The target was 3-dehydroquinate dehydratase from a Myxococcales bacterium, and the sequence used may be a single domain of it. The site was a largely helical surface where hydrophobic side chains lay among glutamines and glutamates. All structures and binding effects described here were predicted by computation, and none was measured.

Target sequence: MKIAVLNGPNLNLLGQREPELYGTTTLVDIEQQMQTLAEALRVELTFGQYNGEGELVTALQAADRVDGVILNAAAYTHTSIALRDAVLAIRPPVWGVHLTDPSTREDFRRIDYLADVVFNQTVGRGPEGYLVALQSLIQTLRTEG

Starting design, a 63-residue minibinder: SEKERRHLEHTKSFLRRYLAEHGEMPSPRELALVFRDDANDEAEAILAAVRFLNSKAYEEFLQ

Structure prediction before any mutation:
Amino acid sequence: MKIAVLNGPNLNLLGQREPELYGTTTLVDIEQQMQTLAEALRVELTFGQYNGEGELVTALQAADRVDGVILNAAAYTHTSIALRDAVLAIRPPVWGVHLTDPSTREDFRRIDYLADVVFNQTVGRGPEGYLVALQSLIQTLRTEG
Amino acid sequence: SEKERRHLEHTKSFLRRYLAEHGEMPSPRELALVFRDDANDEAEAILAAVRFLNSKAYEEFLQ
């Protein structure tokens, strides 16, 4: 079983910016935690982080050949019809991750172009949300497939 | 709860000892050993360790 973990813009700065909002856990820390869990569950992971919308679109298209996708689209959640169309174009289930709850933030973050096209999502759990998404996606793929 | 508080103190004691012996923090897999007695399998123990690593208690321990 192969799962692609795709991260959108600015997530490479996680752990450095706004520690009151996002904490001190880095993206590398999250990747190590996910890799440890995936090894225990006998799942192969790939990781990518992209600041460019086009790069993230291309990475999502390339994930058509994997069994599942974990996507934190970051700001592009609220702006990208291109990502929405890419999610619709690929066959694997896409599990969305939001570190914070958008409904508690700026009004312009209430628009979510991905919510109705992703298979499921994990919201407002911080870095743990990636691990919850990974476990849930693996369980879904093994019980439905 | 008192069980959770005792386990938290045990986890902190393990971290202090590990850091003194190795000069670095344990990996998530190594930390998971502290959670093994209350877990049904390795994956459950790893998840418990990850929850601690992302907790306020761990953040405060680092300061």
């Amino acid at each position: 079983m192969k799962i692609a973990v795709l991260n959108g813009p600015n997530l490479n700065l996680l752990g450095q910016r706004e520690p009151e909002l996002y904490g001190t856990t880095t993206l590398v820390d999250i990747e190590q935690q996910m890799q440890t869990l995936a090894e225990a569950l006998r799942v192969e992971l790939t990781f990518g982080q992209y600041n460019g919308e086009g790069e993230l679109v291309t990475a999502l298209q390339a994930a058509d050949r994997v069994d599942g996708v974990i996507l934190n689209a970051a700001a592009y959640t609220h702006t990208s019809i291109a990502l929405r169309d890419a999610v619709l174009a690929i066959r694997p289930p896409v599990w969305g991750v939001h570190l914070t709850d958008p409904s508690t933030r700026e009004d312009f973050r209430r628009i979510d172009y991905l919510a109705d096209v992703v298979f499921n999502q994990t919201v407002g759990r911080g870095p743990e949300g990636y691990l919850v998404a990974l476990q849930s996606l693996i369980q879904t793929l093994r019980t439905e497939g | 709860s008192e069980k959770e508080r005792r386990h938290l103190e045990h986890t902190k004691s393990f971290l202090r000892r590990y850091l003194a012996e190795h000069g670095e923090m344990p990996s998530p897999r190594e930390l998971a050993l502290v959670f093994r007695d209350d877990a049904n399998d390795e994956a459950e123990a790893i998840l418990a360790a990850v929850r601690f690593l992302n907790s306020k208690a761990y953040e405060e321990f680092l300061q």

The binder's third helix initially laid Ala43, Ile46 and Val50 against the target's Leu41, Leu37 and Leu131, respectively. From its second helix, Arg29 formed a salt bridge with target Glu39. A script chose the mutations, always in the binder, and made each variant from the incumbent, the best design up to that point.

## Pro28Leu

Pro28, in the second helix, rested against target Gln32. With leucine there, the variant ranked far higher and became the incumbent. Leu28 lay against the target's Gln33 and Thr36, and binder Leu47 gained contact with target Val132, although the Arg29 salt bridge and a hydrogen bond from binder Asn54 to target Gln33 were lost. Better hydrophobic packing, or a helix relieved of its proline, probably outweighed those losses.

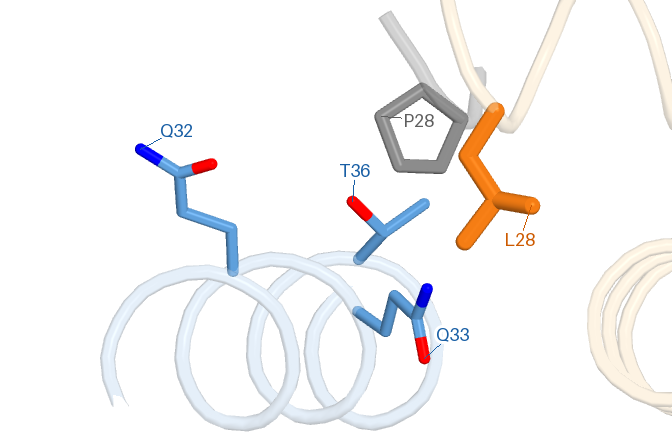
Pro28Leu near target Gln32, Gln33 and Thr36, with the old side chain gray, the new one orange and target residues blue. In every panel, a dashed line is a polar contact in that particular model; the description keeps to bonds found in a majority of the models.

## Ala43Ser

Ala43, in the third helix, sat against target Leu41. Serine proved inferior by the score. It kept that contact, and the Arg29 salt bridge returned, but the hydroxyl found no hydrogen-bond partner on the target, a likely cost beside a leucine.

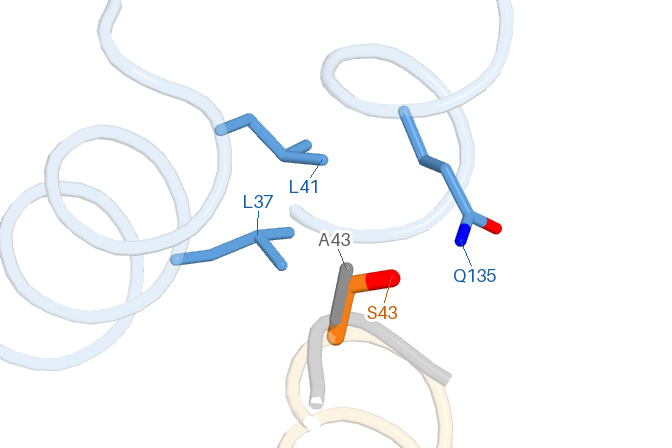
Ala43Ser with target Leu37, Leu41 and Gln135.

## Leu28Ala/Arg29Tyr

Leu28 covered target Gln33 and Thr36, while Arg29 only grazed target Thr36, Glu39 and Ala40. The variant ranked far lower, and no reliable binding mode was predicted. Reduced packing or the loss of a positive charge near Glu39 could have been responsible.

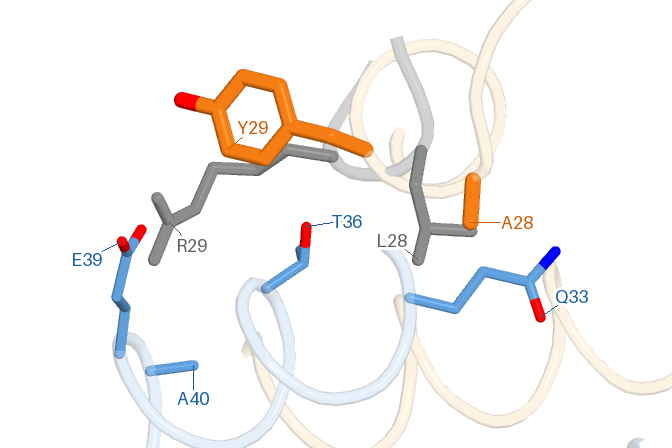
Leu28Ala/Arg29Tyr with target Gln33, Thr36, Glu39 and Ala40.

## Pro26Gly/Ala43Ser

Pro26 lay in a loop with no persistent target contact, and Ala43 touched target Leu41. This pair was far inferior by the score and could not be placed with confidence. Since serine alone had cost less, glycine seemed to add to the damage, perhaps by loosening the loop before the second helix.

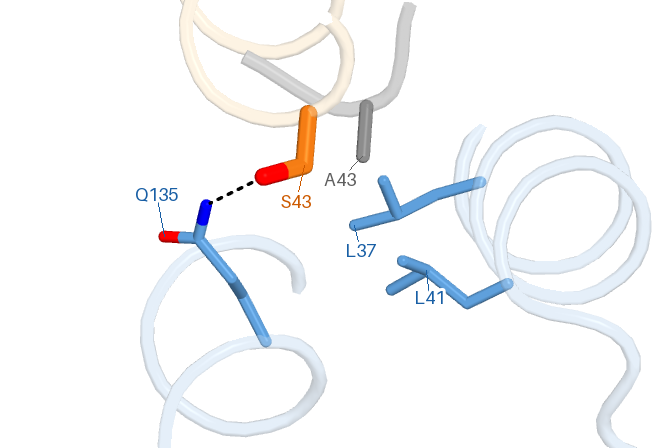
Ala43Ser in the double variant, with target Leu37, Leu41 and Gln135.

## Ala43Ser/Leu47Phe

Ala43 met target Leu41, and Leu47, a helical turn away, met target Leu131 and Val132. The variant ranked far lower, without a dependable pose. The drop again exceeded that for serine alone, suggesting that a rigid aromatic ring fitted poorly in the leucine's place.

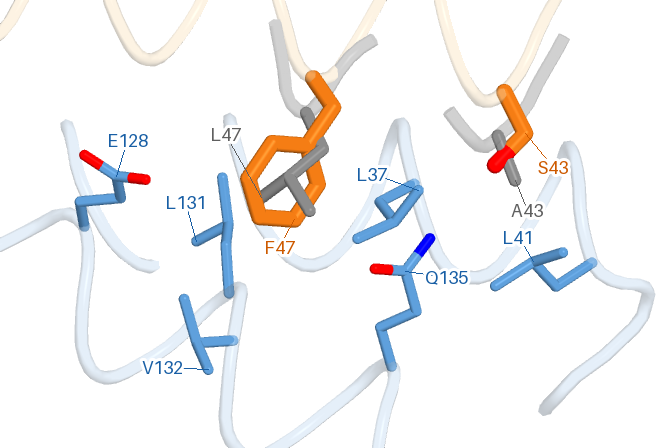
Ala43Ser/Leu47Phe with target Leu41, Leu131, Val132 and their neighbors.

## Leu28Ile/Leu53Ala

Leu28 contacted target Gln33 and Thr36, and Leu53 just brushed Gln33. The result was inferior by the score. Ile28 reached only Gln33, Ala53 made no lasting contact, and binder Leu47 left target Val132. Thinner packing plausibly outweighed the recovered Arg29 salt bridge.

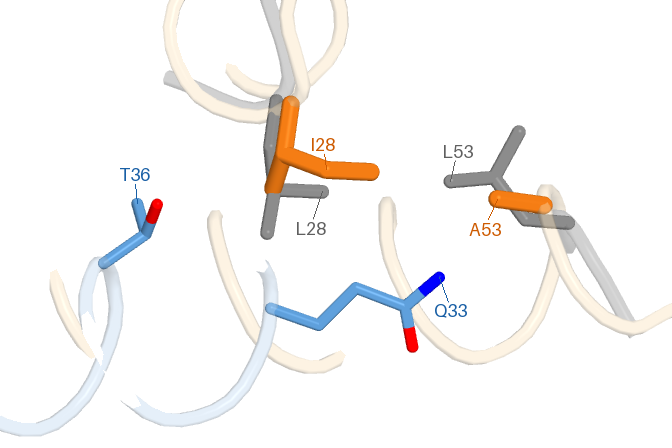
Leu28Ile/Leu53Ala with target Gln33 and Thr36.

## Ala43Ser/Arg51Ile

Ala43 lay on target Leu41. Arg51, further along the third helix, formed a salt bridge with target Glu128 but also came close to the like-charged target Arg125. The variant ranked higher and became the incumbent.

The binder shifted on the target. Ile51 packed against Glu128, and Ser43 added a hydrogen bond to target Gln135 while keeping Leu41. Binder Asp41 gained a hydrogen bond to target Gln139, and binder Arg29 bonded to the backbone of target Ala40, though close to the positive target Arg42. Binder Leu28 and Glu42 lost their packing. Because serine alone had hurt, Arg51Ile appeared necessary for the gain, perhaps by removing repulsion and allowing a pose that satisfied the hydroxyl.

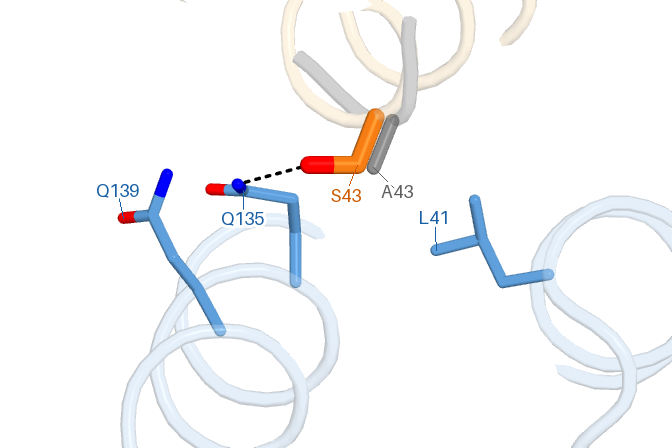
Ala43Ser with target Leu41, Gln135 and Gln139, the old binder superposed on the new pose.

## Val34Ala/Glu42Asp

Neither Val34, in the second helix, nor Glu42, in the following loop, now held a steady target contact. The variant ranked lower. The replacements made no steady contact either, so the interface offered no explanation.

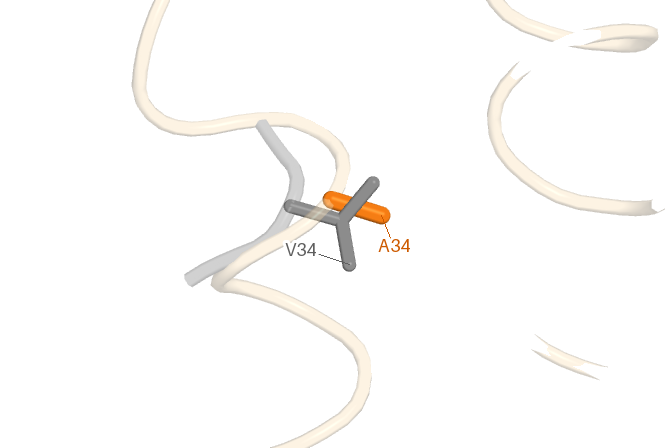
Val34Ala, with no target residue close enough to draw.

## Arg29Lys/Ile51Val

Arg29 hydrogen-bonded to the backbone of target Ala40 near target Arg42, and Ile51 leaned on target Glu128. Their replacement was far inferior by the score, leaving the pose uncertain. Lysine lacks arginine's hydrogen-bonding geometry and valine has less reach than isoleucine, and either could have mattered.

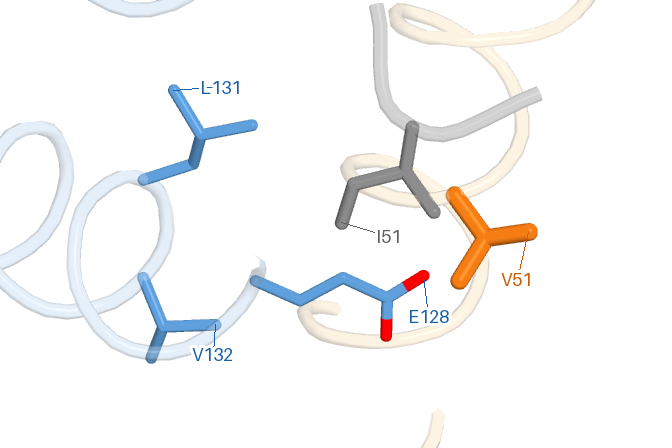
Ile51Val with target Glu128, Leu131 and Val132.

## Asp41Glu/Glu44Asp

Asp41, in the loop, hydrogen-bonded to target Gln139, while Glu44, in the third helix, skimmed target Gln135 and Gln139. The score was essentially unchanged, and the incumbent stayed. Glu41 only grazed Gln139, but Asp44 bonded to Gln135, so one polar contact apparently compensated for another.

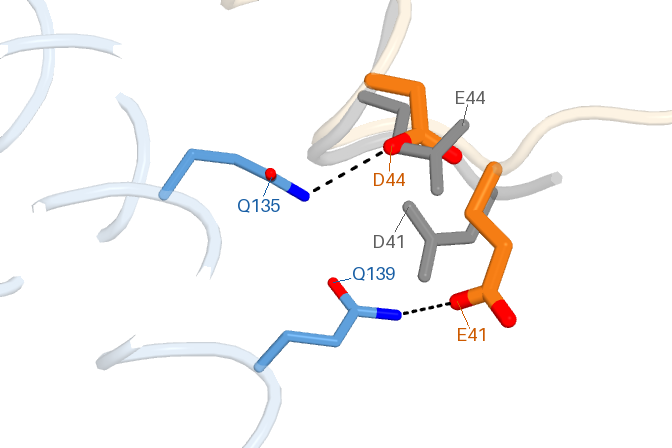
Asp41Glu/Glu44Asp with target Gln135 and Gln139.

## Asp41Glu/Asn54Leu

Asp41 was bonded to target Gln139, and Asn54, late in the third helix, rested on target Gln33. This variant ranked far lower and had no convincing pose. Glu41 had been tolerated alongside Asp44, which cast suspicion on leucine beside the polar Gln33 without isolating its effect.

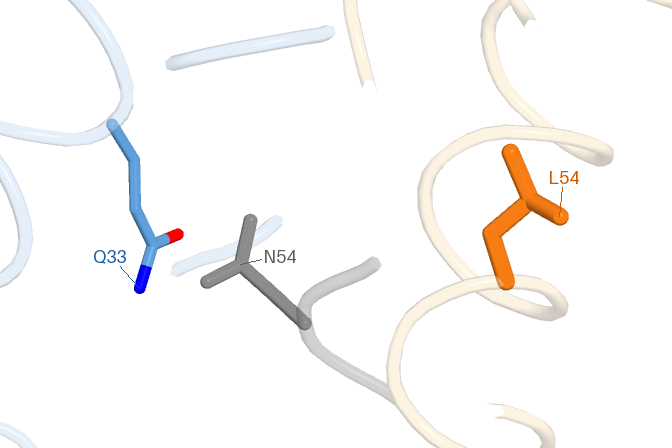
Asn54Leu with target Gln33, the variant superposed on the earlier design's pose.

## Glu44Gly/Asn54His

Glu44 lightly touched target Gln135 and Gln139, and Asn54 lay against target Gln33. The pair was inferior by the score. His54 preserved the Gln33 contact, while Gly44 retained only a faint one with Gln135. Glycine may have weakened the helix, or the larger histidine may have fitted less well.

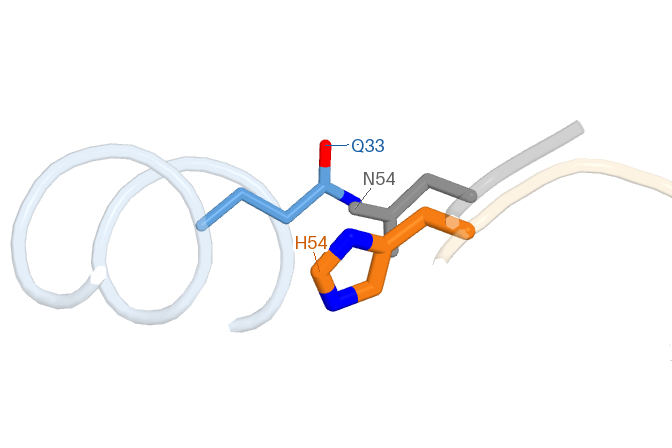
Asn54His with target Gln33.

## Leu47Gln

Leu47 now nestled against the target's Leu131, Val132 and Gln135. Glutamine ranked far lower, and the prediction no longer settled on a binding mode. As a lone mutation, it gave direct evidence that this position mattered, most likely because a polar amide suited the hydrophobic patch poorly.

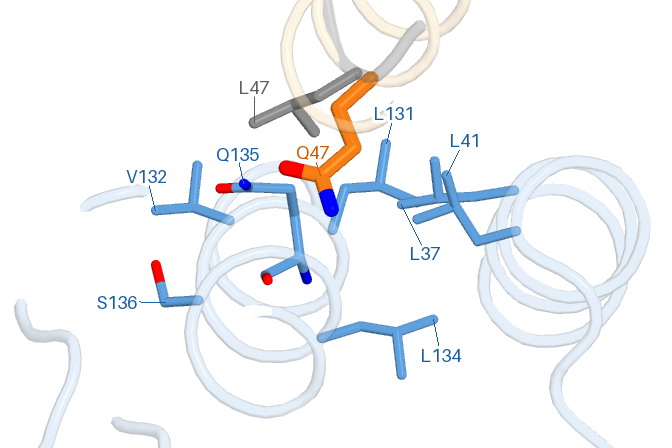
Leu47Gln with target Leu131, Val132, Gln135 and their neighbors, the variant superposed on the earlier design's pose.

## Glu9Arg

Glu9, in the first helix, had no regular contact with the target. Reversing its charge left the ranking about level, and the mutation was not kept. Arg9 also stayed clear of the target, consistent with a position outside the interface.

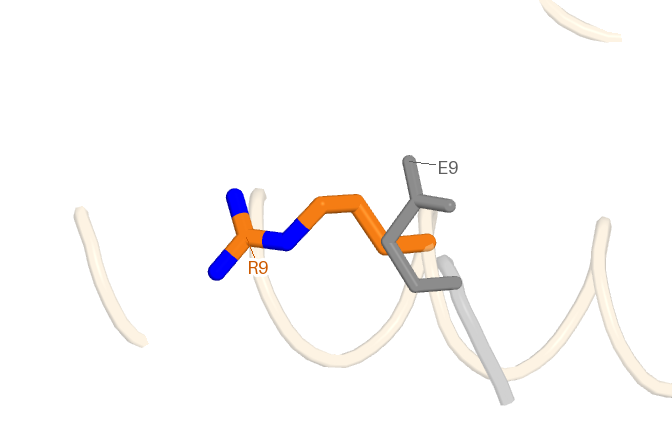
Glu9Arg, with no target residue within drawing range.

## Leu28Lys/Glu42Asp

Since the shift in pose, Leu28 had only grazed target Thr36 and Ala40, and Glu42 had lacked a steady contact. The variant was far superior by the score and took over as incumbent.

Lys28 merely brushed Thr36, and Asp42 held no contact, so the gain seemed indirect. Binder Arg29 left the backbone of target Ala40 and the vicinity of target Arg42 to form a salt bridge with target Glu39, against which binder Leu33 also packed. Binder Asp41 lost its bond to target Gln139. Better charge pairing was a plausible reason, though neither mutation was tested alone.

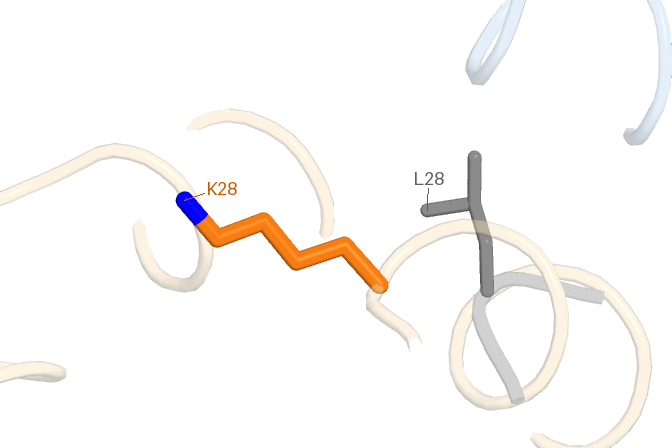
Leu28Lys, with the old binder superposed on the new pose and no target residue close enough to draw.

## Glu44Trp/Leu47Lys

Glu44 now hydrogen-bonded to target Gln139, and Leu47 still covered target Leu131, Val132 and Gln135. The variant ranked far lower, with no trustworthy pose. A charge on the hydrophobic patch was a likely liability, in keeping with the glutamine result, but the bulky tryptophan may also have contributed.

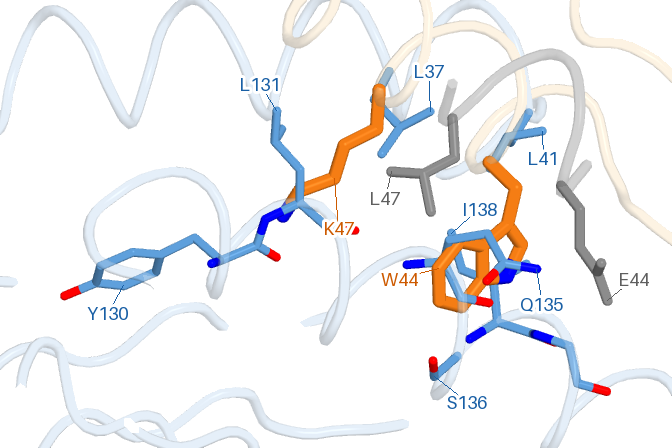
Glu44Trp/Leu47Lys with target Leu131, Gln135, Gln139 and their neighbors, the variant superposed on the earlier design's pose.

## Arg29Asp/Arg36Ala

Arg29 paired with target Glu39. Arg36, also in the second helix, hydrogen-bonded to the backbone of target Glu39 and Ala40, and lay against Ala40 and the like-charged target Arg42. The variant was far inferior by the score and yielded no credible placement. Aspartate would be expected to repel Glu39, and alanine could not supply the backbone bonds, but their effects were not separated.

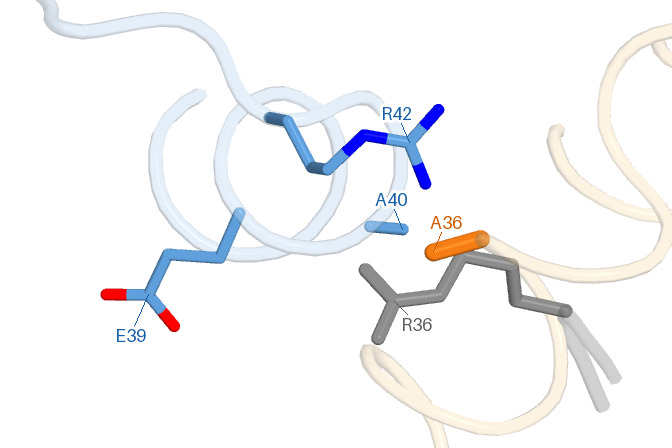
Arg36Ala with target Glu39, Ala40 and Arg42.

## The resulting design

The best design overall was the Leu28Lys/Glu42Asp variant, which differed from the start by Pro28Lys/Glu42Asp/Ala43Ser/Arg51Ile. It ranked far higher than the starting design, and its interface was predicted with confidence.

Final sequence: SEKERRHLEHTKSFLRRYLAEHGEMPSKRELALVFRDDANDDSEAILAAVIFLNSKAYEEFLQ

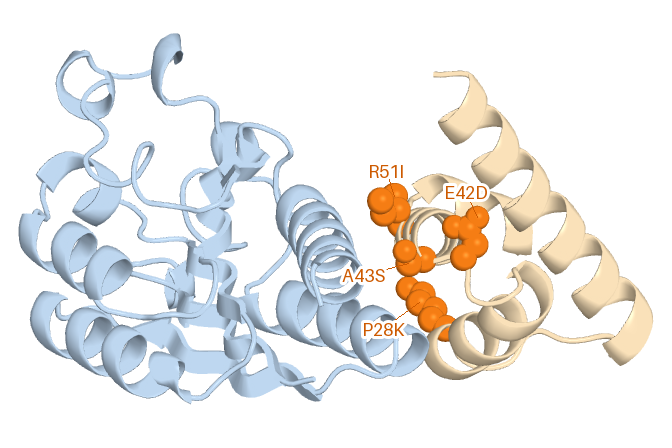
The whole final complex, with the target pale blue, the binder pale orange and side chains that differ from the start as orange spheres.

## What the predictions favored

The predictions favored an aliphatic face on the binder's third helix: Ile46 on target Leu41, Leu47 on target Leu131 and Val132, Val50 on target Thr36 and Leu37, and Ile51 on target Glu128. Leu47 had the clearest support, while Ile46 and Val50 were never varied.

Around that core, they favored polar side chains with partners. Binder Arg29 paired with target Glu39, binder Arg36 with the target backbone at Glu39 and Ala40, and binder Asp41 with target Arg42. The binder's Ser43, Glu44 and Asn54 met the target's Gln135, Gln139 and Gln33, respectively, although serine helped only in company with Ile51. The preference at binder position 28 appeared to depend on pose, with leucine useful while it packed and lysine accommodated afterwards.

The changes to avoid, by these predictions, were a polar residue at binder position 47 and an unpartnered hydroxyl beside target Leu41. Less certainly, because the evidence came from paired mutations, the predictions disfavored charged or aromatic residues at binder position 47, replacing Arg29, Arg36 or Asn54, and glycine at positions 26 or 44.